The target is threonine–tRNA ligase, the enzyme that loads threonine onto its tRNA, or possibly just one domain of it. The site combines an exposed stretch of β-strands with nearby loops and helices, and the binder is a 90-residue miniprotein. All the structures and effects on binding described here are computed predictions, not measurements.

Target sequence: MDVRPHVIEPSYGIDRMIYAVLEHSYFEEEVEGEIRKVMRFPCRIAPVQAAIFPLMARDGLDVMAKEITRTLQEQGILVEYDDSGAIGRRYRRQDEIGTPFAVTVDYDSLKDNTVTLRDRDSMQQVRVSKDQLTDLIPALIRGKSSFSSLI

Starting binder: GIPEFDVTYRSDKEAVQNVAVSLPNLGLTAYADLEPTKDGKPSTRVIFINVPDGKEAKSARVQLYSEDGNLVAEKTVPPEDFLNIELEVQ

The predicted pose of the binder on its target:
């Protein structure tokens, strides 16, 4: 089911652009018996371009996640760190604001310096080297690489 | 293909918050929230992982985490058990 968000704003020229973006980007879909609300923003206009999650905010996962956050922010990427609540709720929150990519630091990350990279639209996650993120995420955002090429 | 992983858990004590399912031979991982067990009944979650054509998962490692961040159960199963992965949390 495709449901359009309700925008209640004064009518300006900017309002028409915002409305058009929201109207064309908002989707609802059924996944595993639940409704998934997702904003499918083009990566360059998303308010957050990458979300960074430690699976748990402990045991060095949070430290590694914060390091990744800082590194990507230094490259001018719009990044949000989030360690609150269950991981699925965090993905859902990001889907709802149109974040195209999410990085999750888990216990395997501490062993082999990898992270998972999630694509908003396909909901697929792949393991990549933590050290690849600084090349990979900007390339994905700019459209120089596609997520499907990583699978 | 998009293999399905049916994870069922039973817990006497700790609330389980998350599951991670990893396919080590393919480098794929999926995470999902878990519903708490209720009225003594087990809780089940279905997880899908998109596996590239021509590839096959040779095992699945399932890890359950509590709200406090503790690994409270872990199990690795062969493909014949993907649709019936049972864990008990102490």
């Amino acid at each position: 089911m495709d449901v359009r968000p309700h925008v209640i704003e004064p009518s300006y020229g900017i309002d028409r652009m915002i409305y058009a973006v929201l109207e064309h980007s908002y989707f609802e879909e059924e996944v595993e018996g639940e409704i998934r609300k997702v904003m499918r923003f083009p990566c360059r206009i998303a308010p957050v371009q990458a979300a960074i999650f430690p699976l748990m905010a402990r045991d060095g996962l949070d430290v590694m996640a914060k390091e990744i956050t800082r590194t990507l922010q230094e490259q001018g990427i719009l990044v949000e760190y989030d360690d609150s609540g269950a991981i699925g709720r965090r993905y859902r929150r990001q889907d709802e604001i149109g974040t195209p990519f999410a990085v999750t630091v888990d216990y395997d990350s501490l062993k082999d310096n990898t992270v998972t990279l999630r694509d908003r639209d396909s909901m697929q996650q792949v393991r990549v080297s933590k050290d690849q993120l600084t090349d990979l995420i900007p390339a994905l955002i700019r459209g120089k690489s596609s997520f499907s090429s990583l699978i | 293909g998009i293999p399905e992983f049916d994870v069922t858990y039973r817990s006497d004590k700790e609330a389980v918050q998350n599951v991670a399912v990893s396919l080590p031979n393919l480098g794929l991982t999926a995470y999902a929230d878990l519903e708490p067990t209720k009225d003594g009944k087990p809780s089940t979650r279905v997880i899908f992982i998109n596996v590239p054509d021509g590839k096959e998962a040779k095992s699945a490692r399932v890890q359950l985490y509590s709200e406090d961040g503790n690994l409270v159960a872990e199990k690795t199963v062969p493909p014949e058990d993907f649709l019936n992965i049972e864990l008990e949390v102490q």

In the starting model, the binder's third strand runs along the target, pairing the backbone of G27 with target R127. On that strand, binder Y31 lies among target L55, I87, Y91, T104 and Q125 and hydrogen-bonds to D106 and T116. Binder D33 accepts hydrogen bonds from the target backbone at I87, G88 and R89, where a helix begins. All mutations are in the binder.

The first mutant, Y31H/Y65F, lowers predicted affinity relative to the starting design. It has no reliable bound model, so we can reason only from the old contacts. Histidine is probably too short to reach target D106 and T116 as the Y31 hydroxyl does. Phenylalanine keeps the ring that Y65 rests on target L55, M56 and Y107, so I suspect position 31, though the pair cannot be separated here.

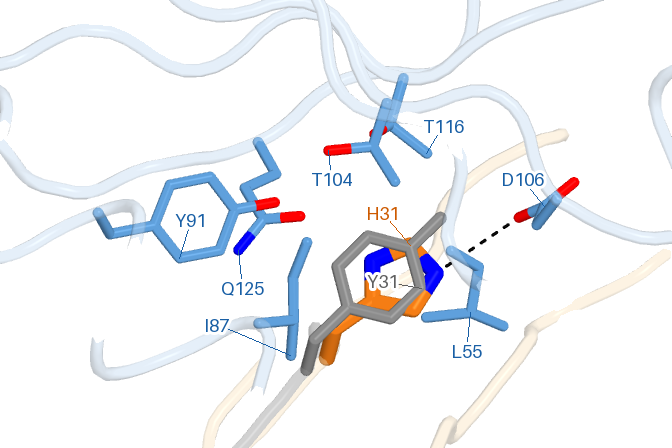
Y31H among target L55, Y91, D106 and T116, with the old side chain gray, the new one orange and target residues blue. Here and below, any dashes link polar atoms that lie close in one sampled model; the discussion ignores those that don't recur across predictions.

Q17D/Y65L is predicted to be a worse binder than the starting design, and its placement is also uncertain. Aspartate shortens and charges a side chain that lay against target A86, while leucine removes the flat ring facing target L55, M56 and Y107. Either could be costly.

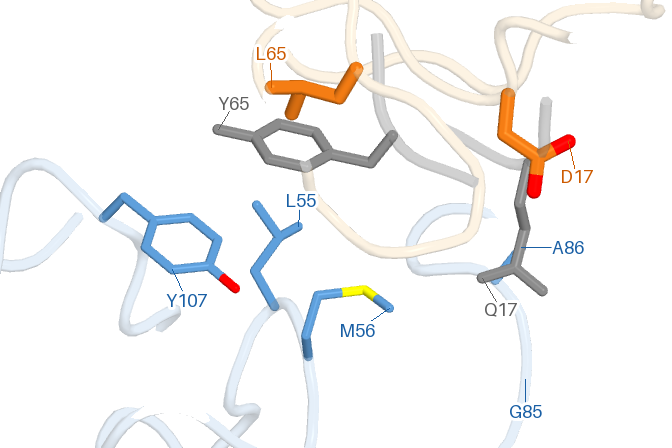
Y65L and Q17D with target L55, M56, A86 and Y107.

D33N/R61H underperforms the starting design in the prediction, with no dependable complex to inspect. The D33 carboxylate suits the free backbone NH groups at the start of the target helix, and neutral asparagine should suit them less. Shorter, mostly uncharged histidine is also unlikely to keep the salt bridge from binder R61 to target D108.

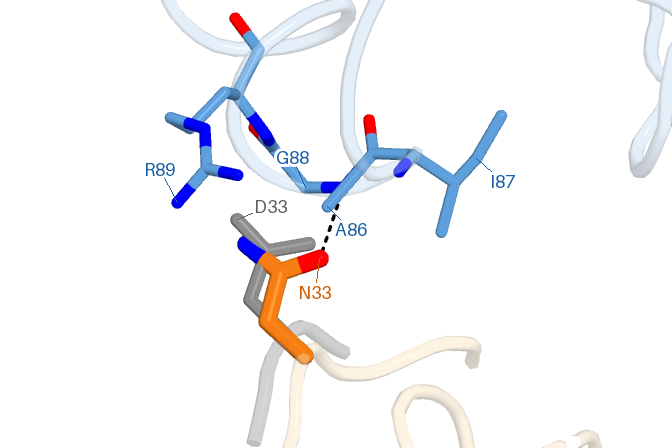
D33N beside target A86, I87, G88 and R89.

I2R/Q17L is predicted to favor binding and becomes the best design so far. The new R2, in a loop, only grazes target V31, where isoleucine made no lasting contact. L17 gives up the glutamine's packing against target A86. These contacts do not explain the gain.

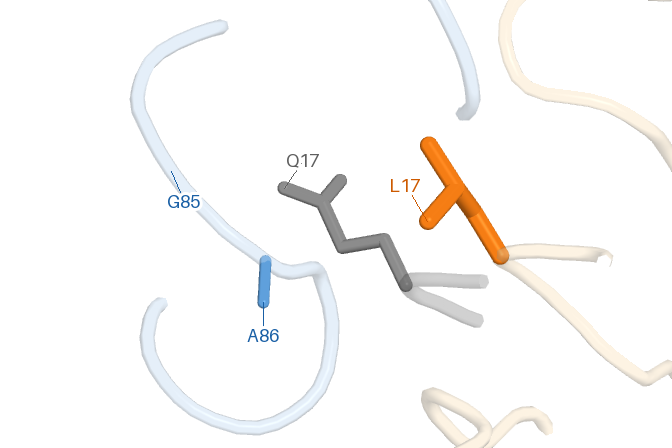
Q17L near target G85 and A86.

T29H/P52M performs far worse in the prediction than the best design so far, and no convincing complex emerges. Binder T29 sits against target T116 and pairs its backbone with Q125, while P52 rests on target I151. Histidine may crowd the paired strands, and methionine may loosen a loop that proline held rigid.

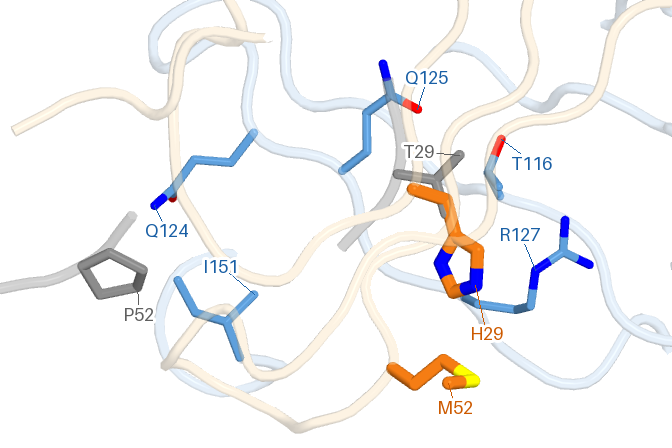
T29H and P52M with target T116, Q125, R127 and I151.

With D33N/S66N, predicted affinity declines from the best design so far. Binder D33 touched target A86 and bonded to the backbone of I87 and G88, whereas asparagine keeps only the G88 bond. Loop position 66 brushes target M56 both before and after. The weakened hold on the helix is the likelier cause, consistent with the earlier D33N mutant.

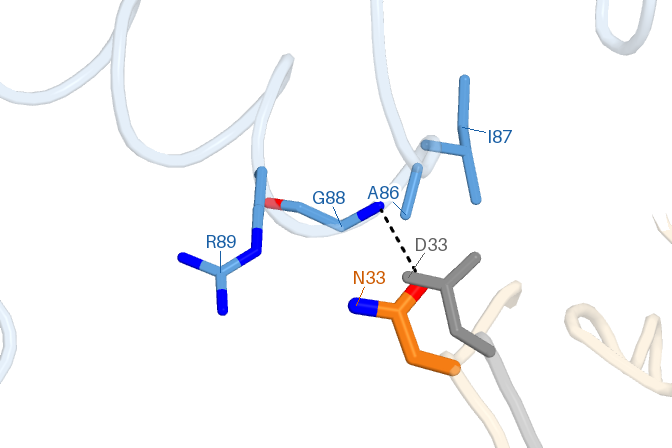
D33N against target A86, I87, G88 and R89.

N50Y/D68Q is modelled as about as good a binder as the best design so far, and is not kept. Tyrosine still leans on target Q124 but loses the backbone hydrogen bond that N50 made there. Binder position 68 holds target R58 through its own backbone, which glutamine offers just as aspartate does.

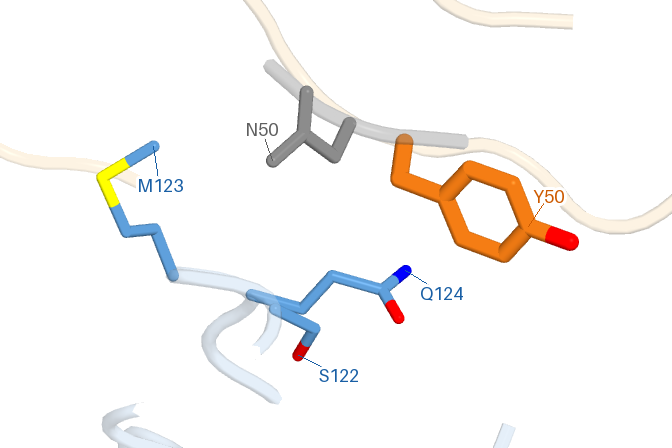
N50Y beside target S122, M123 and Q124.

N18V/I49F outperforms the best design so far by a large predicted margin and takes its place. On the binder's second strand, N18 only skimmed target L55, M56 and I87, while valine settles against L55. A nonpolar, strand-favoring residue plausibly suits this hydrophobic patch better than an amide. Loop position 49 has no stable target contact before or after, but an indirect contribution remains possible.

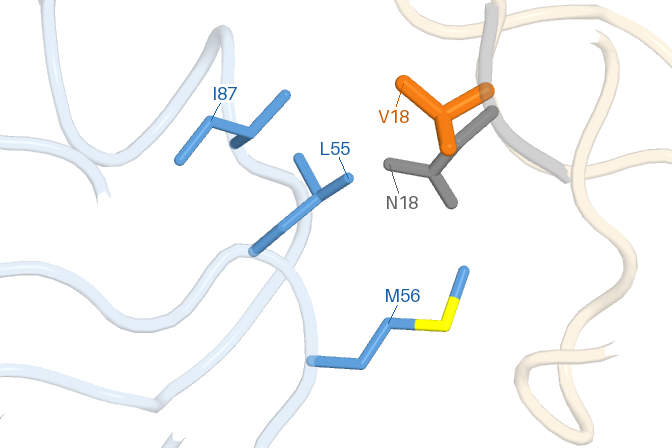
N18V facing target L55, M56 and I87.

L17A/R45K/R61Y/D68S is roughly neutral for predicted binding, so the best design so far stands. The salt bridges from binder R45 to target E32 and from R61 to target D108 both fade to glancing contacts, which suggests that neither is essential. Position 17 stays clear of the target, and S68 keeps the backbone bond to target R58.

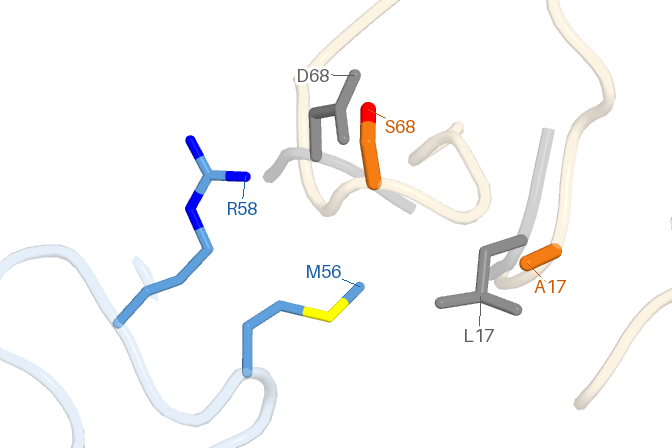
D68S and L17A with target M56 and R58.

D33R/R61M is predicted to perform far worse than the best design so far. Arginine loses the aspartate's bonds to the backbone of target I87 and G88 and brings a positive charge close to target R89. M61 forfeits the salt bridge to target D108, but that loss was just tolerated with tyrosine, so the charge reversal probably does most of the damage.

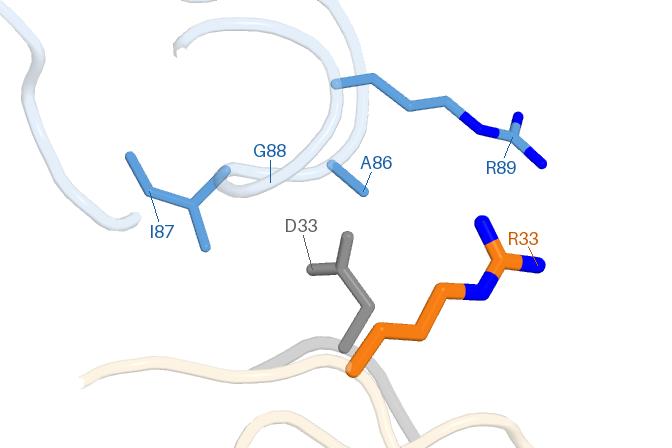
D33R with target A86, I87, G88 and R89.

L28A/T29Q/Y31K/D33V brings a steep fall in predicted affinity from the best design so far, and leaves the binding mode unresolved. It rewrites much of the third strand: L28 against target V126 and I151, T29 against T116, Y31 in its pocket and D33 at the helix. Lysine has no ring to fill that pocket and valine's side chain cannot accept hydrogen bonds, but no single mutation can be blamed.

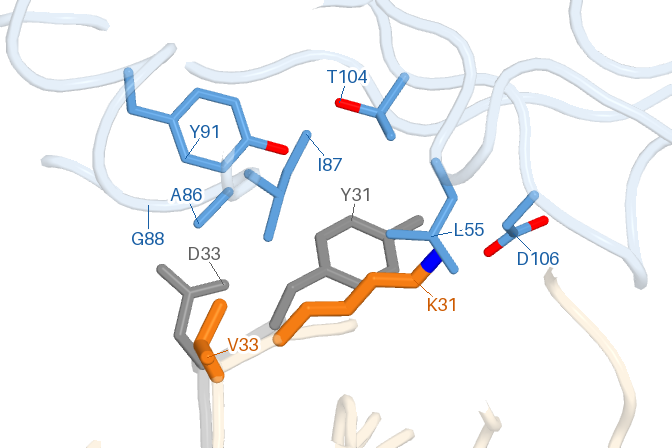
Y31K and D33V, overlaid on the earlier design's pose, with target L55, I87, G88, Y91 and D106.

P3I/Q63K is predicted to bind about as well as the best design so far, and is set aside. Position 3 stays out of contact. Lysine turns a faint contact with target D108 into a salt bridge, but it also approaches target K111, and binder N50 stops packing on target Q124. The gains and losses may cancel.

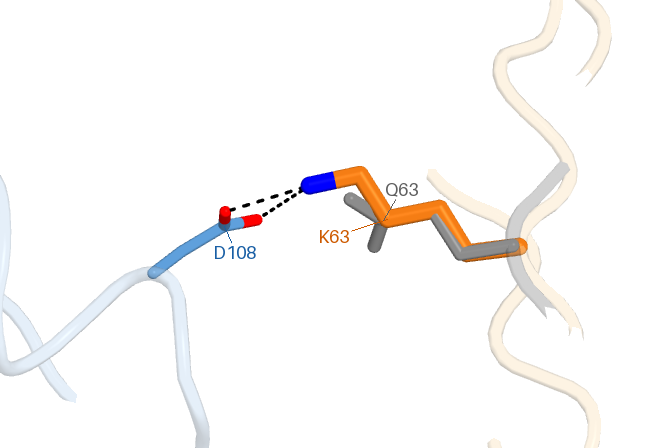
Q63K beside target D108.

Y31P/I85V falls far short of the best design so far in predicted binding, without a trustworthy pose. Proline removes the ring and the hydroxyl that engaged target D106 and T116, and lacking a backbone NH it probably distorts the strand too. Binder I85, on a later strand, had no consistent target contact, which points to position 31.

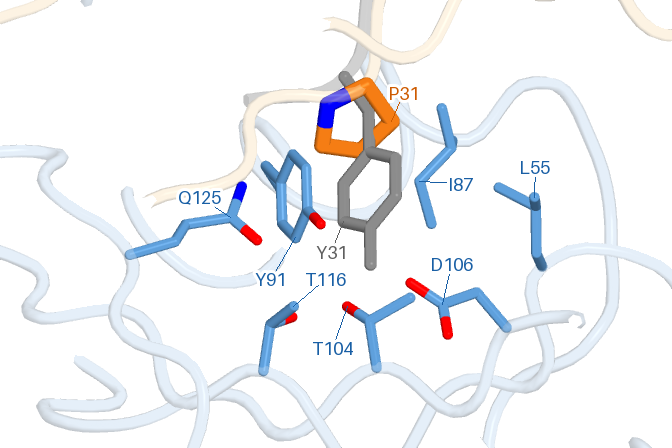
Y31P among target L55, Y91, T104, D106 and T116.

E67Y/D68T is about neutral for predicted binding and is not carried forward. Tyrosine loses the glutamate's slight contact with target M56, while threonine preserves the backbone bond to target R58. That bond has survived every substitution at binder position 68, as one would expect of a main-chain interaction.

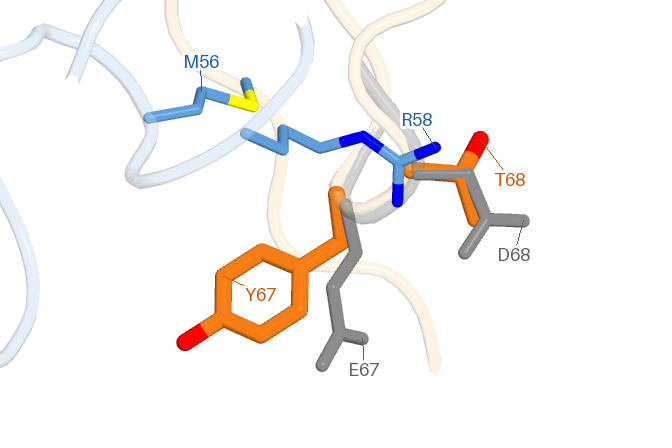
D68T and E67Y near target M56 and R58.

L28A/Y65F is computed to perform worse than the best design so far. Alanine no longer reaches target V126 and I151, whereas F65 keeps target M56 and Y107 and adds L55. The interface also shifts: binder T29 trades its backbone pairing with target Q125 for a bond to R127, and binder K55 loses its bond to the I151 backbone. Binder V18 and D33 gain packing on target I87 and G88 respectively, but apparently too little to offset the lost leucine, the likelier culprit.

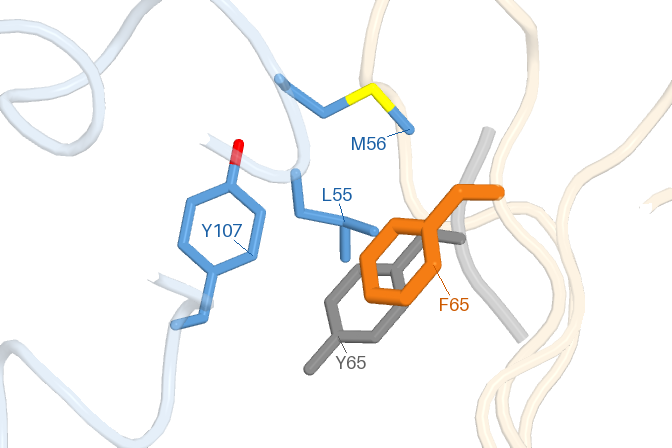
Y65F against target L55, M56 and Y107.

Y31R/P52Q sharply reduces predicted affinity compared with the best design so far, and cannot be placed with confidence. Arginine might in principle pair with target D106, but a flexible, charged chain seems a poor substitute for a ring lying against target L55, Y91 and T104. Replacing P52, which rested on target I151, may add to the loss.

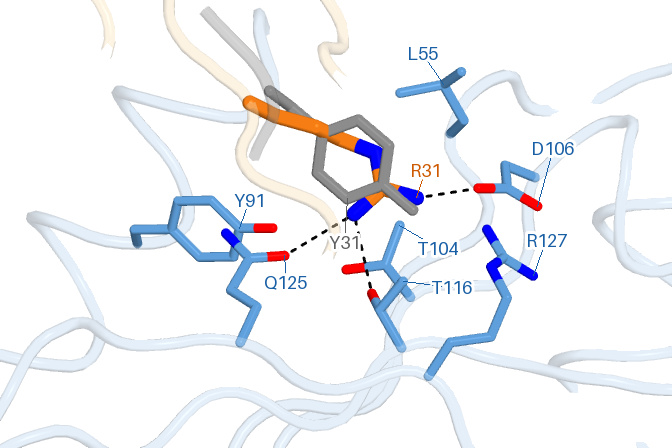
Y31R with target L55, Y91, D106, T116 and R127.

L17E/A30N/P42W/V51I is predicted to be a better binder than the best design so far, and replaces it. E17 and N30 make light new contacts with target M56 and Q125 respectively, while positions 42 and 51 remain out of contact. Elsewhere, binder T29 gains a hydrogen bond to target R127, I47 packs against target E32, and F49 meets target V31. The benefit may come from a subtle reseating of the binder, and cannot be assigned to one mutation.

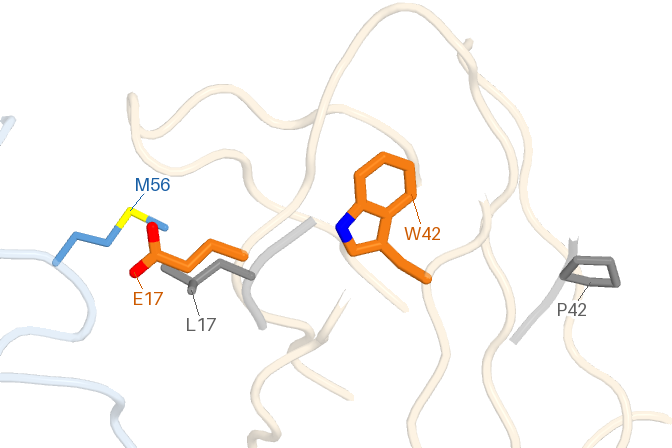
L17E and P42W, with target M56.

This mutant is the best design overall, carrying I2R/Q17E/N18V/A30N/P42W/I49F/V51I relative to the start. Its predicted binding is far better than the starting design's, and its interface is modelled with confidence.

Final binder: GRPEFDVTYRSDKEAVEVVAVSLPNLGLTNYADLEPTKDGKWSTRVIFFNIPDGKEAKSARVQLYSEDGNLVAEKTVPPEDFLNIELEVQ

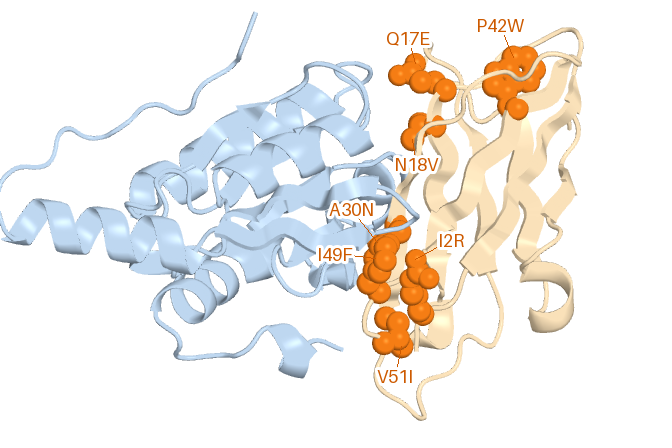
The final complex, with the target pale blue, the binder pale orange and side chains that differ from the start as orange spheres.

The predictions favor a binder whose third strand stays paired with the target at R127. They favor tyrosine at 31, with its ring against target L55 and Y91 and its hydroxyl near D106 and T116, and aspartate at 33 to cap the helix at target I87 and G88. Alongside these they support leucine at 28 against target V126, compact threonine at 29, and probably an aromatic ring at 65 against target Y107 and proline at 52 against I151. The largest gain combines a small hydrophobic residue at 18, on target L55, with phenylalanine at 49, which ends up against target V31 and M123. Positions 17 and 68 accept varied side chains, and the salt bridges to target E32 and D108 look optional. Although the mutations always came in groups, the pattern argues against replacing Y31, trimming L28 or neutralizing D33, and especially against a positive charge at 33, next to target R89.